# Substitutions at an antibody interface with an EFG/EF2 domain protein

The starting design was an antibody Fv set against strands and nearby loops of a translation elongation factor EFG/EF2 domain-containing protein from Actinomycetes. All structures and outcomes here were computed, and none was measured.

Target sequence: MTPLPVPVRDVRVRVRMNACCGPFALVVADFEPPGADGALEVVSAVSERRLPAEFLPALREGLLEGLGEVTAAVLITDGAFHEVDSSELGYRIAGREGGRAALVGAGLLPPREADALRWATWPGRPRPGRKRNRP

Starting design: VH: QVQLVQSGAEVKKPGSSVKVSCKASGYNFIAYYIHWVRQAPGQGLEWMGWIAPSDDTTQYNEKFKGRVTITADKSTSTAYMELSSLRSEDTAVYYCARQTLLTFYWGQGTTVTVSS VL: DIQMTQSPSSLSASVGDRVTITCKASQNGNNVVAWYQQKPGKAPKSLISSTNKLESGVPSRFSGSGSGTDFTLTISSLQPEDFATYFCQQLRPHPSTFGQGTKVEIK

Folding the sequences together gives this model.
């Protein structure tokens, strides 16, 4: 297990698949190196109304997928939930993208790996690989 | 283990400056913000400012505007707080603290006494 | 900036009493709140992180709760060693701010 070496803050993931009826999830998270036990720890500061606790296990599953063998402390600082469109799948996708974003932001993945992130943004995100201008 | 060890107590005259050190060990120094917080005798905790050791970004409490400077030395894993133009009301215990996502972990404190 | 208003400012209680200390944030900003115990001449010691997470080595009689703007530290059965001043802190959103403190005296 590899500890996340540096913080990655303000990772915003807004999952929206299909304009109608697709999964929706919005989370904002800060990532830090793990605590003394070296394990992934996920804590939410978000009210039940904005991010129901029932979705936190799916979000955690996604974070495990995205971070892989990397461990971190993760604080969920904001969220949004739709009574109709939100699902465990949406939050799992959000966790996976957020975890991958943290790896890119911490330098554990090459900057070009950000090109595969569909919904994640954060202040230090490398420029997307679209061919609008020369890099 | 994770430790923040501060420099020793100081007695200063009004108008002078004090520089308190905070030596960090047992964790990745640049991964966490360091805060400075003081506590006058019998009073509550008063936040002074913070530094991000990774890039030296700082923010200061407006109350101390122009009098406080917070710095960090990555090579020695040490943060510093300097307070200038000292007054008797600056007599306090000065703490450094490591901010995690969930809480602060505190140094042992440095007593600064300002008297004529 | 979010201000934390802590109450009461002091209280006296007997060993075995249930003690409740509250902090109210001036705004609901998805607040991250911590609680500290401070004994005379000592640095603050973290008791509760992230509203309700008990720190390692802290007795289970301490608990935290709350959301939005209202946060509570509870000592379920006060012990003589719990004589101390207690502070709440809003860590997030920035800038971080502290409550004024509550001095707990044992009768």
């Amino acid at each position: 297990m590899t500890p996340l070496p540096v913080p990655v803050r303000d990772v915003r993931v807004r999952v929206r698949m299909n304009a109608c009826c697709g999964p929706f999830a919005l989370v904002v998270a800060d990532f830090e190196p793990p605590g003394a036990d070296g394990a992934l720890e996920v804590v939410s500061a978000v009210s039940e109304r904005r991010l129901p606790a029932e979705f936190l296990p799916a979000l955690r599953e996604g974070l495990l997928e995205g971070l892989g063998e990397v461990t971190a402390a993760v604080l969920i600082t904001d969220g949004a939930f739709h009574e109709v469109d939100s699902s465990e799948l949406g939050y799992r996708i959000a966790g996976r993208e957020g975890g991958r974003a943290a790896l890119v932001g911490a330098g554990l993945l090459p900057p070009r790996e950000a090109d595969a992130l569909r919904w994640a943004t954060w202040p230090g995100r490398p420029r997307p690989g679209r061919k609008r201008n020369r890099p | 283990q994770v430790q923040l060890v501060q420099s020793g107590a100081e007695v200063k005259k009004p108008g002078s400056s004090v520089k308190v050190s905070c030596k960090a060990s047992g964790y990745n120094f640049i991964a966490y913000y360091i805060h400075w917080v003081r506590q006058a005798p019998g009073q509550g905790l008063e936040w002074m400012g913070w530094i991000a050791p990774s890039d030296d970004t700082t923010q200061y409490n407006e109350k101390f505007k122009g009098r406080v400077t917070i710095t960090a030395d990555k090579s020695t894993s040490t943060a510093y707080m300097e307070l200038s133009s000292l007054r008797s009301e600056d007599t306090a215990v000065y703490y450094c603290a490591r901010q995690t996502l969930l809480t602060f972990y505190w140094g042992q404190g440095t007593t600064v006494t300002v008297s004529s | 900036d979010i201000q934390m208003t802590q109450s009461p400012s002091s209280l006296s209680a007997s060993v075995g009493d249930r003690v409740t200390i509250t902090c109210k944030a001036s705004q609901n900003g998805n607040n991250v709140v911590a609680w500290y115990q401070q004994k005379p001449g000592k640095a603050p010691k973290s008791l509760i992180s992230s509203t309700n997470k008990l720190e390692s080595g802290v007795p289970s009689r301490f608990s935290g709760s709350g959301s939005g703007t209202d946060f509570t530290l509870t000592i379920s059965s006060l012990q003589p060693e719990d004589f101390a001043t207690y502070f709440c802190q809003q860590l997030r959103p920035h800038p971080s701010t502290f409550g004024q403190g509550t001095k707990v005296e044992i009768k």

With each chain numbered sequentially, heavy L101 sat at the center, against target D30, E32, A73, V74 and L75. Heavy L102 and light V32 met target V43 and L75, respectively, while the first heavy-chain loop reached target P5, P7, R9, E32 and P33. Salt bridges joined light K53 to target E41 and light R92 to target D30. Each candidate was built on the template, meaning the best design so far.

## Heavy N28L + Y32L

Predicted affinity fell sharply with heavy N28L + Y32L. Heavy N28 had hydrogen-bonded to the backbone of target P5, and heavy Y32 had rested against target E32 and P33. Leucine has neither an amide nor a flat ring, so either change may have hurt. The candidate could not be placed reliably, and the start remained the template.

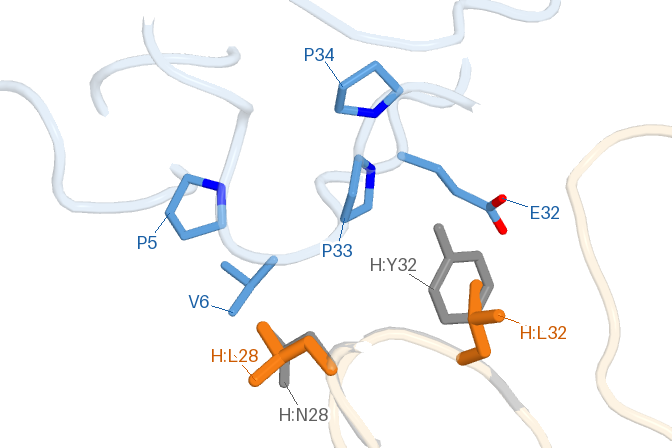
Heavy N28L + Y32L overlaid on the template's pose near target P5, E32 and P33, with old side chains gray, new ones orange and target residues blue. Dashes in these pictures mark polar contacts in a single prediction; a bond that most other predictions lack is treated as absent in the text.

## Heavy A31L + light R92S

Heavy A31L + light R92S brought a large predicted loss and was dropped. The small alanine had fitted against target P7 and P33, where leucine may have been too bulky. Serine gave up the charge that paired with target D30. Without a dependable pose, both explanations remained inferences.

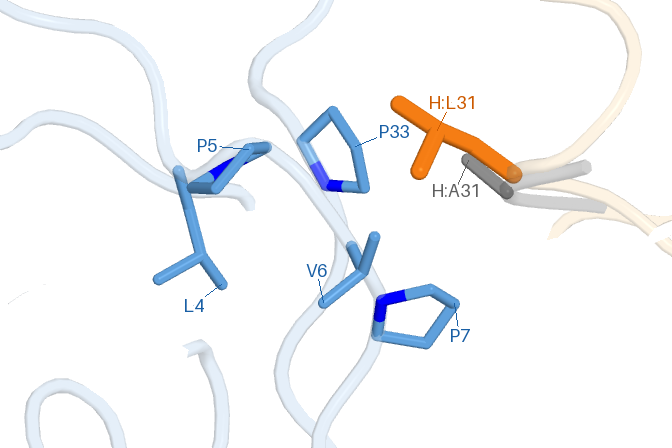
Heavy A31L overlaid near target P7 and P33.

## Heavy Y32K + L101S

Heavy Y32K + L101S was far inferior by the score, so the template stood. Its placement was uncertain, but a small, polar serine probably could not cover target A73, V74 and L75 as leucine had. Lysine also removed the ring beside target P33.

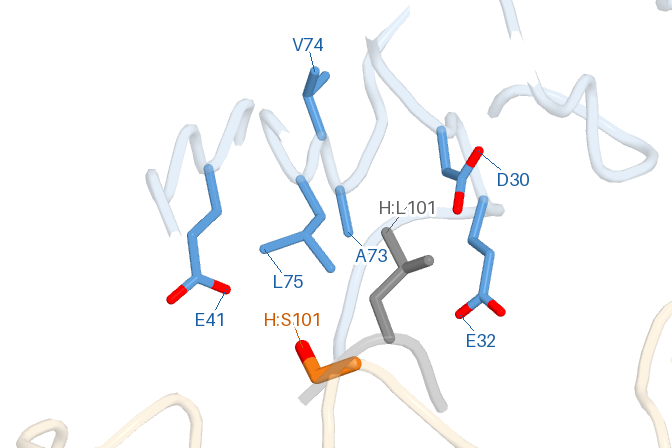
Heavy L101S overlaid near target E32, A73, V74 and L75.

## Heavy A31S + L102Y

Heavy A31S + L102Y gave a predicted loss and was not kept. Serine added polarity beside target P7 and P33, and tyrosine enlarged the side chain that had met target V43. Either could have disturbed a nonpolar fit, though the new contacts were unresolved.

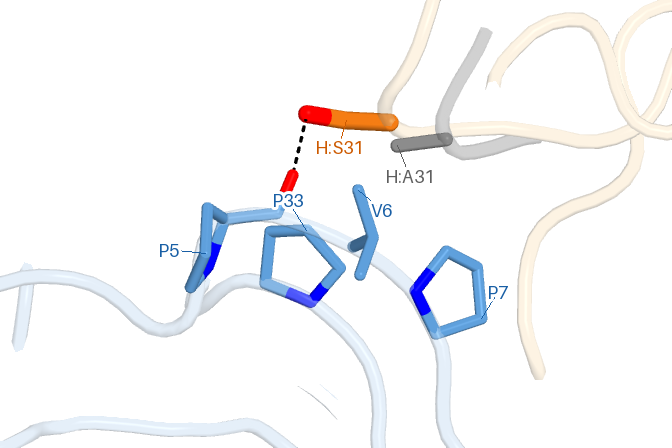
Heavy A31S with target P7 and P33.

## Heavy L102P + light K53D

With heavy L102P + light K53D, predicted affinity fell steeply, leaving the template unchanged. No trustworthy pose emerged. Aspartate would be expected to repel target E41, the lysine's former partner, while proline may have bent the loop that touched target V43.

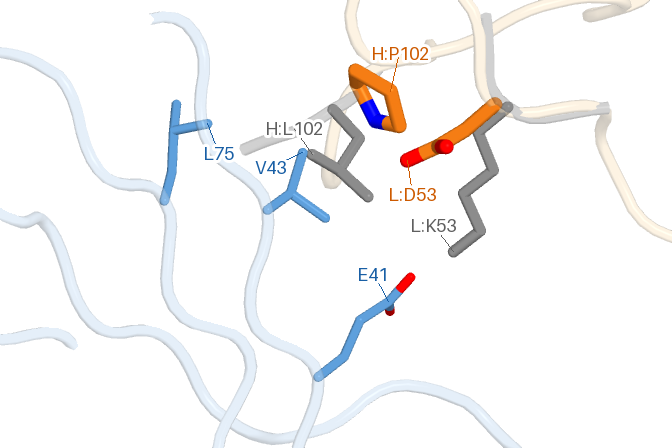
Heavy L102P + light K53D overlaid near target E41, V43 and L75.

## Heavy N28T + light R92G

Heavy N28T + light R92G was inferior by the score and set aside. The shorter threonine may not have reached the backbone of target P5, and glycine had no side chain to offer target D30 or T77. Where this candidate sat was unclear.

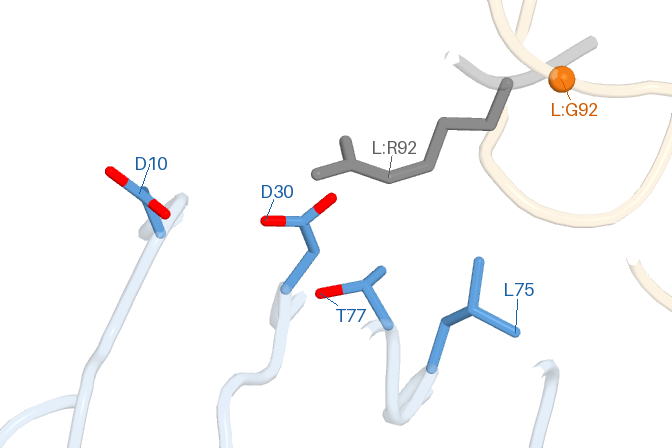
Light R92G with target D30 and T77.

## Heavy Y32V + light R92Q

A large predicted loss ruled out heavy Y32V + light R92Q. Valine offered less surface than tyrosine for target E32 and P33, and neutral glutamine could not form a salt bridge with target D30. Weakening both sites without compensation may explain why no firm pose was found.

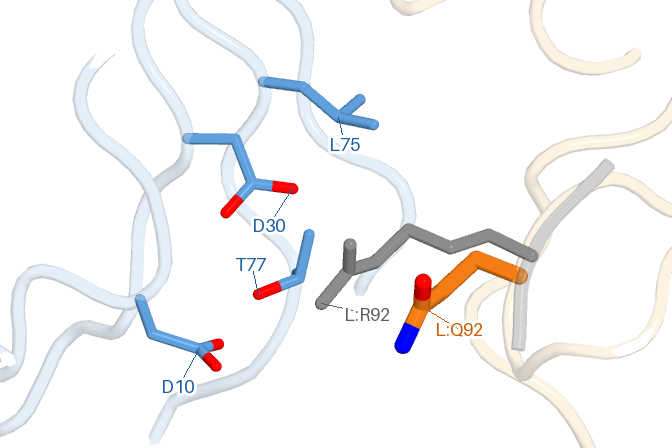
Light R92Q overlaid near target D30 and T77.

## Heavy Y33H + L102V

Predicted affinity fell with heavy Y33H + L102V, and the template stayed. Tyrosine had lain against target R9 and leucine against target V43. Both replacements were smaller and perhaps reached less well, although the model was too uncertain to show it.

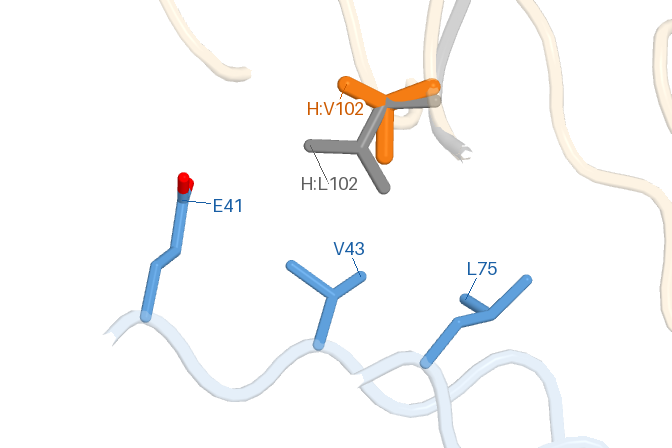
Heavy L102V with target E41, V43 and L75.

## Heavy L102Y + light R92Y

Heavy L102Y + light R92Y proved far inferior by the score and was discarded. One ring may have crowded target V43, while the other removed the positive charge beside target D30. Neither could be positioned with confidence.

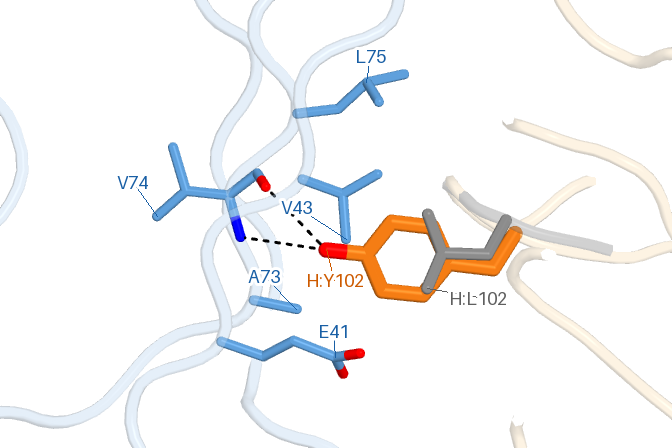
Heavy L102Y with target E41, V43 and L75.

## Heavy Y32I + Y33E

Heavy Y32I + Y33E produced a large predicted loss and went no further. It removed neighboring rings that had covered target E32, P33 and R9. Glutamate could in principle pair with that arginine, but no reliable pose supported this, and the lost aromatic surface may have mattered more.

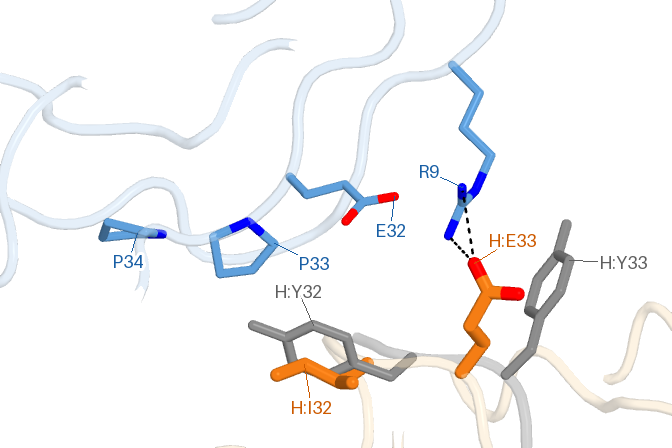
Heavy Y32I + Y33E with target R9, E32 and P33.

## Heavy I30T + Y32R

Under heavy I30T + Y32R, predicted affinity fell greatly, so the start was still the template. Heavy I30 had only grazed target V6, which made the loss of the ring against target E32 and P33 the likelier cause. The pose was unresolved, however, and the substitutions were not tested separately.

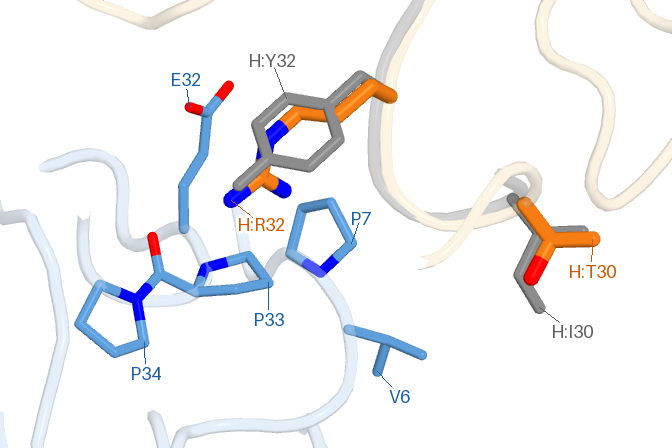
Heavy I30T + Y32R overlaid near target V6, E32 and P33.

## Heavy Y33F + light N31K

Heavy Y33F + light N31K gave a predicted gain and became the template. Phenylalanine lay against target R9 as tyrosine had, suggesting that the ring sufficed without its hydroxyl. Light K31, like the asparagine before it, only brushed target A45. These similar contacts did not explain the gain.

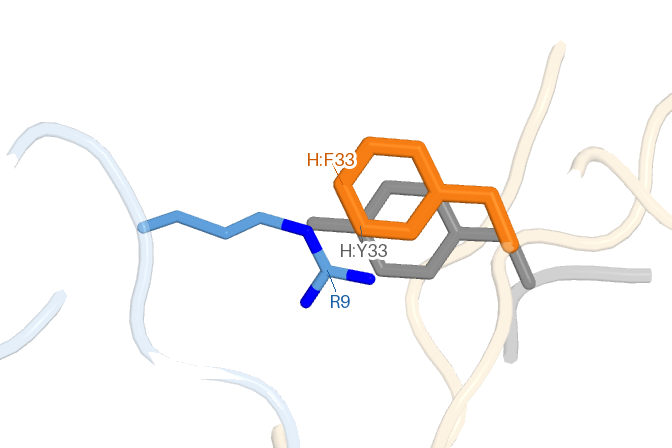
Heavy Y33F with target R9.

## Heavy T100R + light R92K

Predicted affinity rose with heavy T100R + light R92K, and both were carried forward. Heavy T100 had scarcely reached target E32, whereas the long, positive arginine formed a salt bridge with target E41. Light K92 lost the bridge to target D30 and found no lasting partner.

The pose also shifted. Heavy L101 traded packing against target E32 for V43, heavy L102 picked up target A45 and L75, and light N30 lost hydrogen bonds to target D78 and the T77 backbone. The new bridge and nonpolar packing plausibly outweighed those losses.

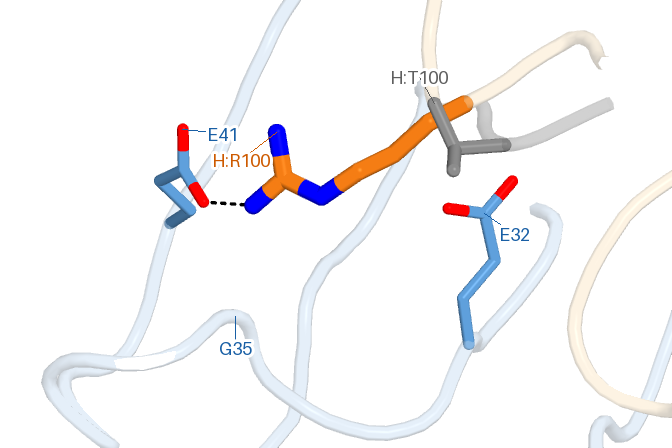
Heavy T100R with target E32, G35 and E41.

## Heavy A31S + L101P

Heavy A31S + L101P was far inferior by the score and was rejected. In the template, heavy L101 had touched target E41, V43, A73 and L75, with its backbone hydrogen-bonded to target E32. Proline, rigid and lacking a backbone NH, may have disrupted this arrangement. Serine could also have unsettled heavy A31's contact with target P33 and its backbone hydrogen bond to target R9. No clear pose distinguished these possibilities.

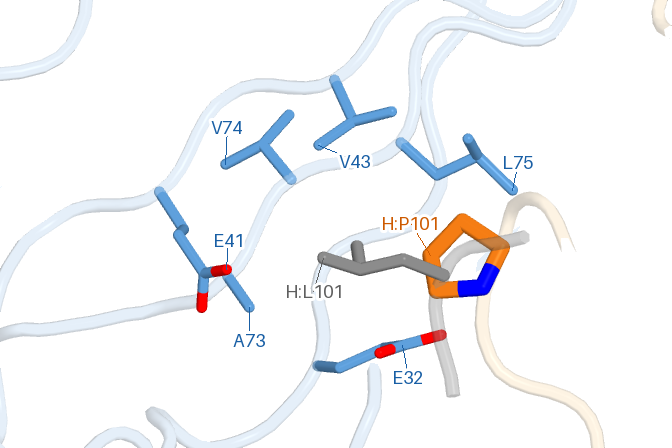
Heavy L101P overlaid near target E32, E41, V43 and L75.

## Heavy A52L + S54Y

Heavy A52L + S54Y brought a large predicted gain and became the template. Alanine had hardly met target R9, but leucine settled against both P7 and R9. Tyrosine kept serine's contact with target P7 and added V6. Although heavy A31 lost its backbone hydrogen bond to target R9 and heavy L101 left target V43, burying more of this largely nonpolar stretch probably more than compensated. Neither substitution could be credited alone.

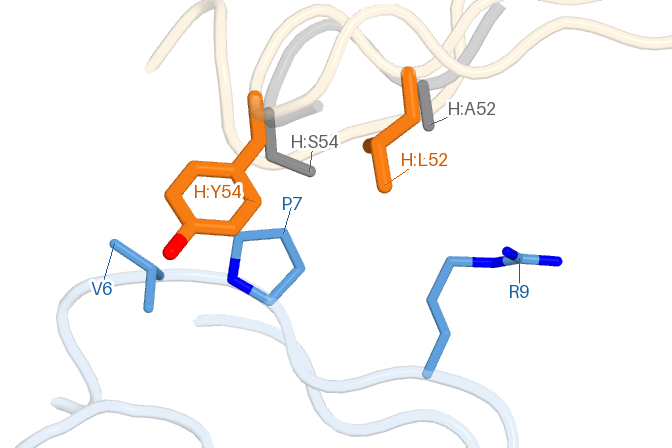
Heavy A52L + S54Y with target V6, P7 and R9.

## Heavy R100A + light V32N

Predicted affinity fell sharply with heavy R100A + light V32N, and the template was retained. Alanine could not keep the salt bridge to target E41. Light V32 had nestled against target A45, their backbones hydrogen-bonded, and polar asparagine may have suited that spot poorly. The new contacts could not be established.

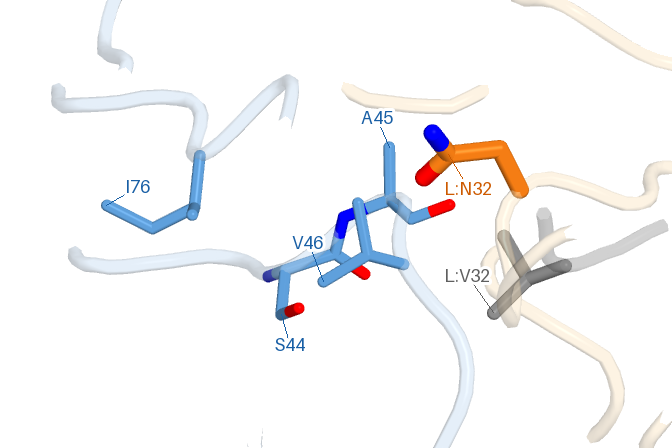
Light V32N overlaid near target S44, A45 and V46.

## The final design and what the target favored

The best design carried heavy Y33F + A52L + S54Y + T100R and light N31K + R92K. It was far superior to the start by the score, with a confidently predicted interface.

Final design: VH: QVQLVQSGAEVKKPGSSVKVSCKASGYNFIAYFIHWVRQAPGQGLEWMGWILPYDDTTQYNEKFKGRVTITADKSTSTAYMELSSLRSEDTAVYYCARQRLLTFYWGQGTTVTVSS VL: DIQMTQSPSSLSASVGDRVTITCKASQNGNKVVAWYQQKPGKAPKSLISSTNKLESGVPSRFSGSGSGTDFTLTISSLQPEDFATYFCQQLKPHPSTFGQGTKVEIK

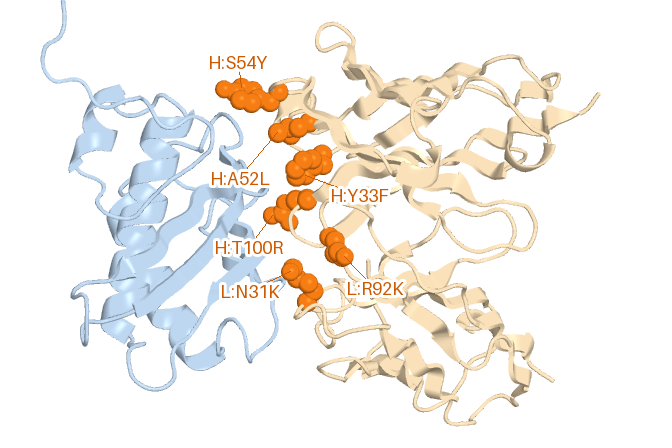
The final complex, with the target pale blue, the binder pale orange and side chains that differ from the start as orange spheres.

The predictions favored a nonpolar center, with leucines at heavy 101 and 102 covering target V43, A45 and A73 to L75, flanked by an arginine at heavy 100 paired with target E41. They also favored large side chains at heavy 52 and 54 over target V6, P7 and R9, a small alanine at heavy 31, and aromatic rings at heavy 32 and 33 against target E32 and R9. Light N30 and V32 made backbone hydrogen bonds with target S47 and A45, while light K31 lay against target V46. The salt bridge from light 92 was dispensable in the one candidate that gained a bridge elsewhere.

Because substitutions came in pairs, single-position lessons remained tentative. With that caution, the predictions argued against proline or polar replacements for the central leucines, stripping the rings from the first heavy-chain loop, and removing or reversing a positive charge facing a target acid with nothing in return.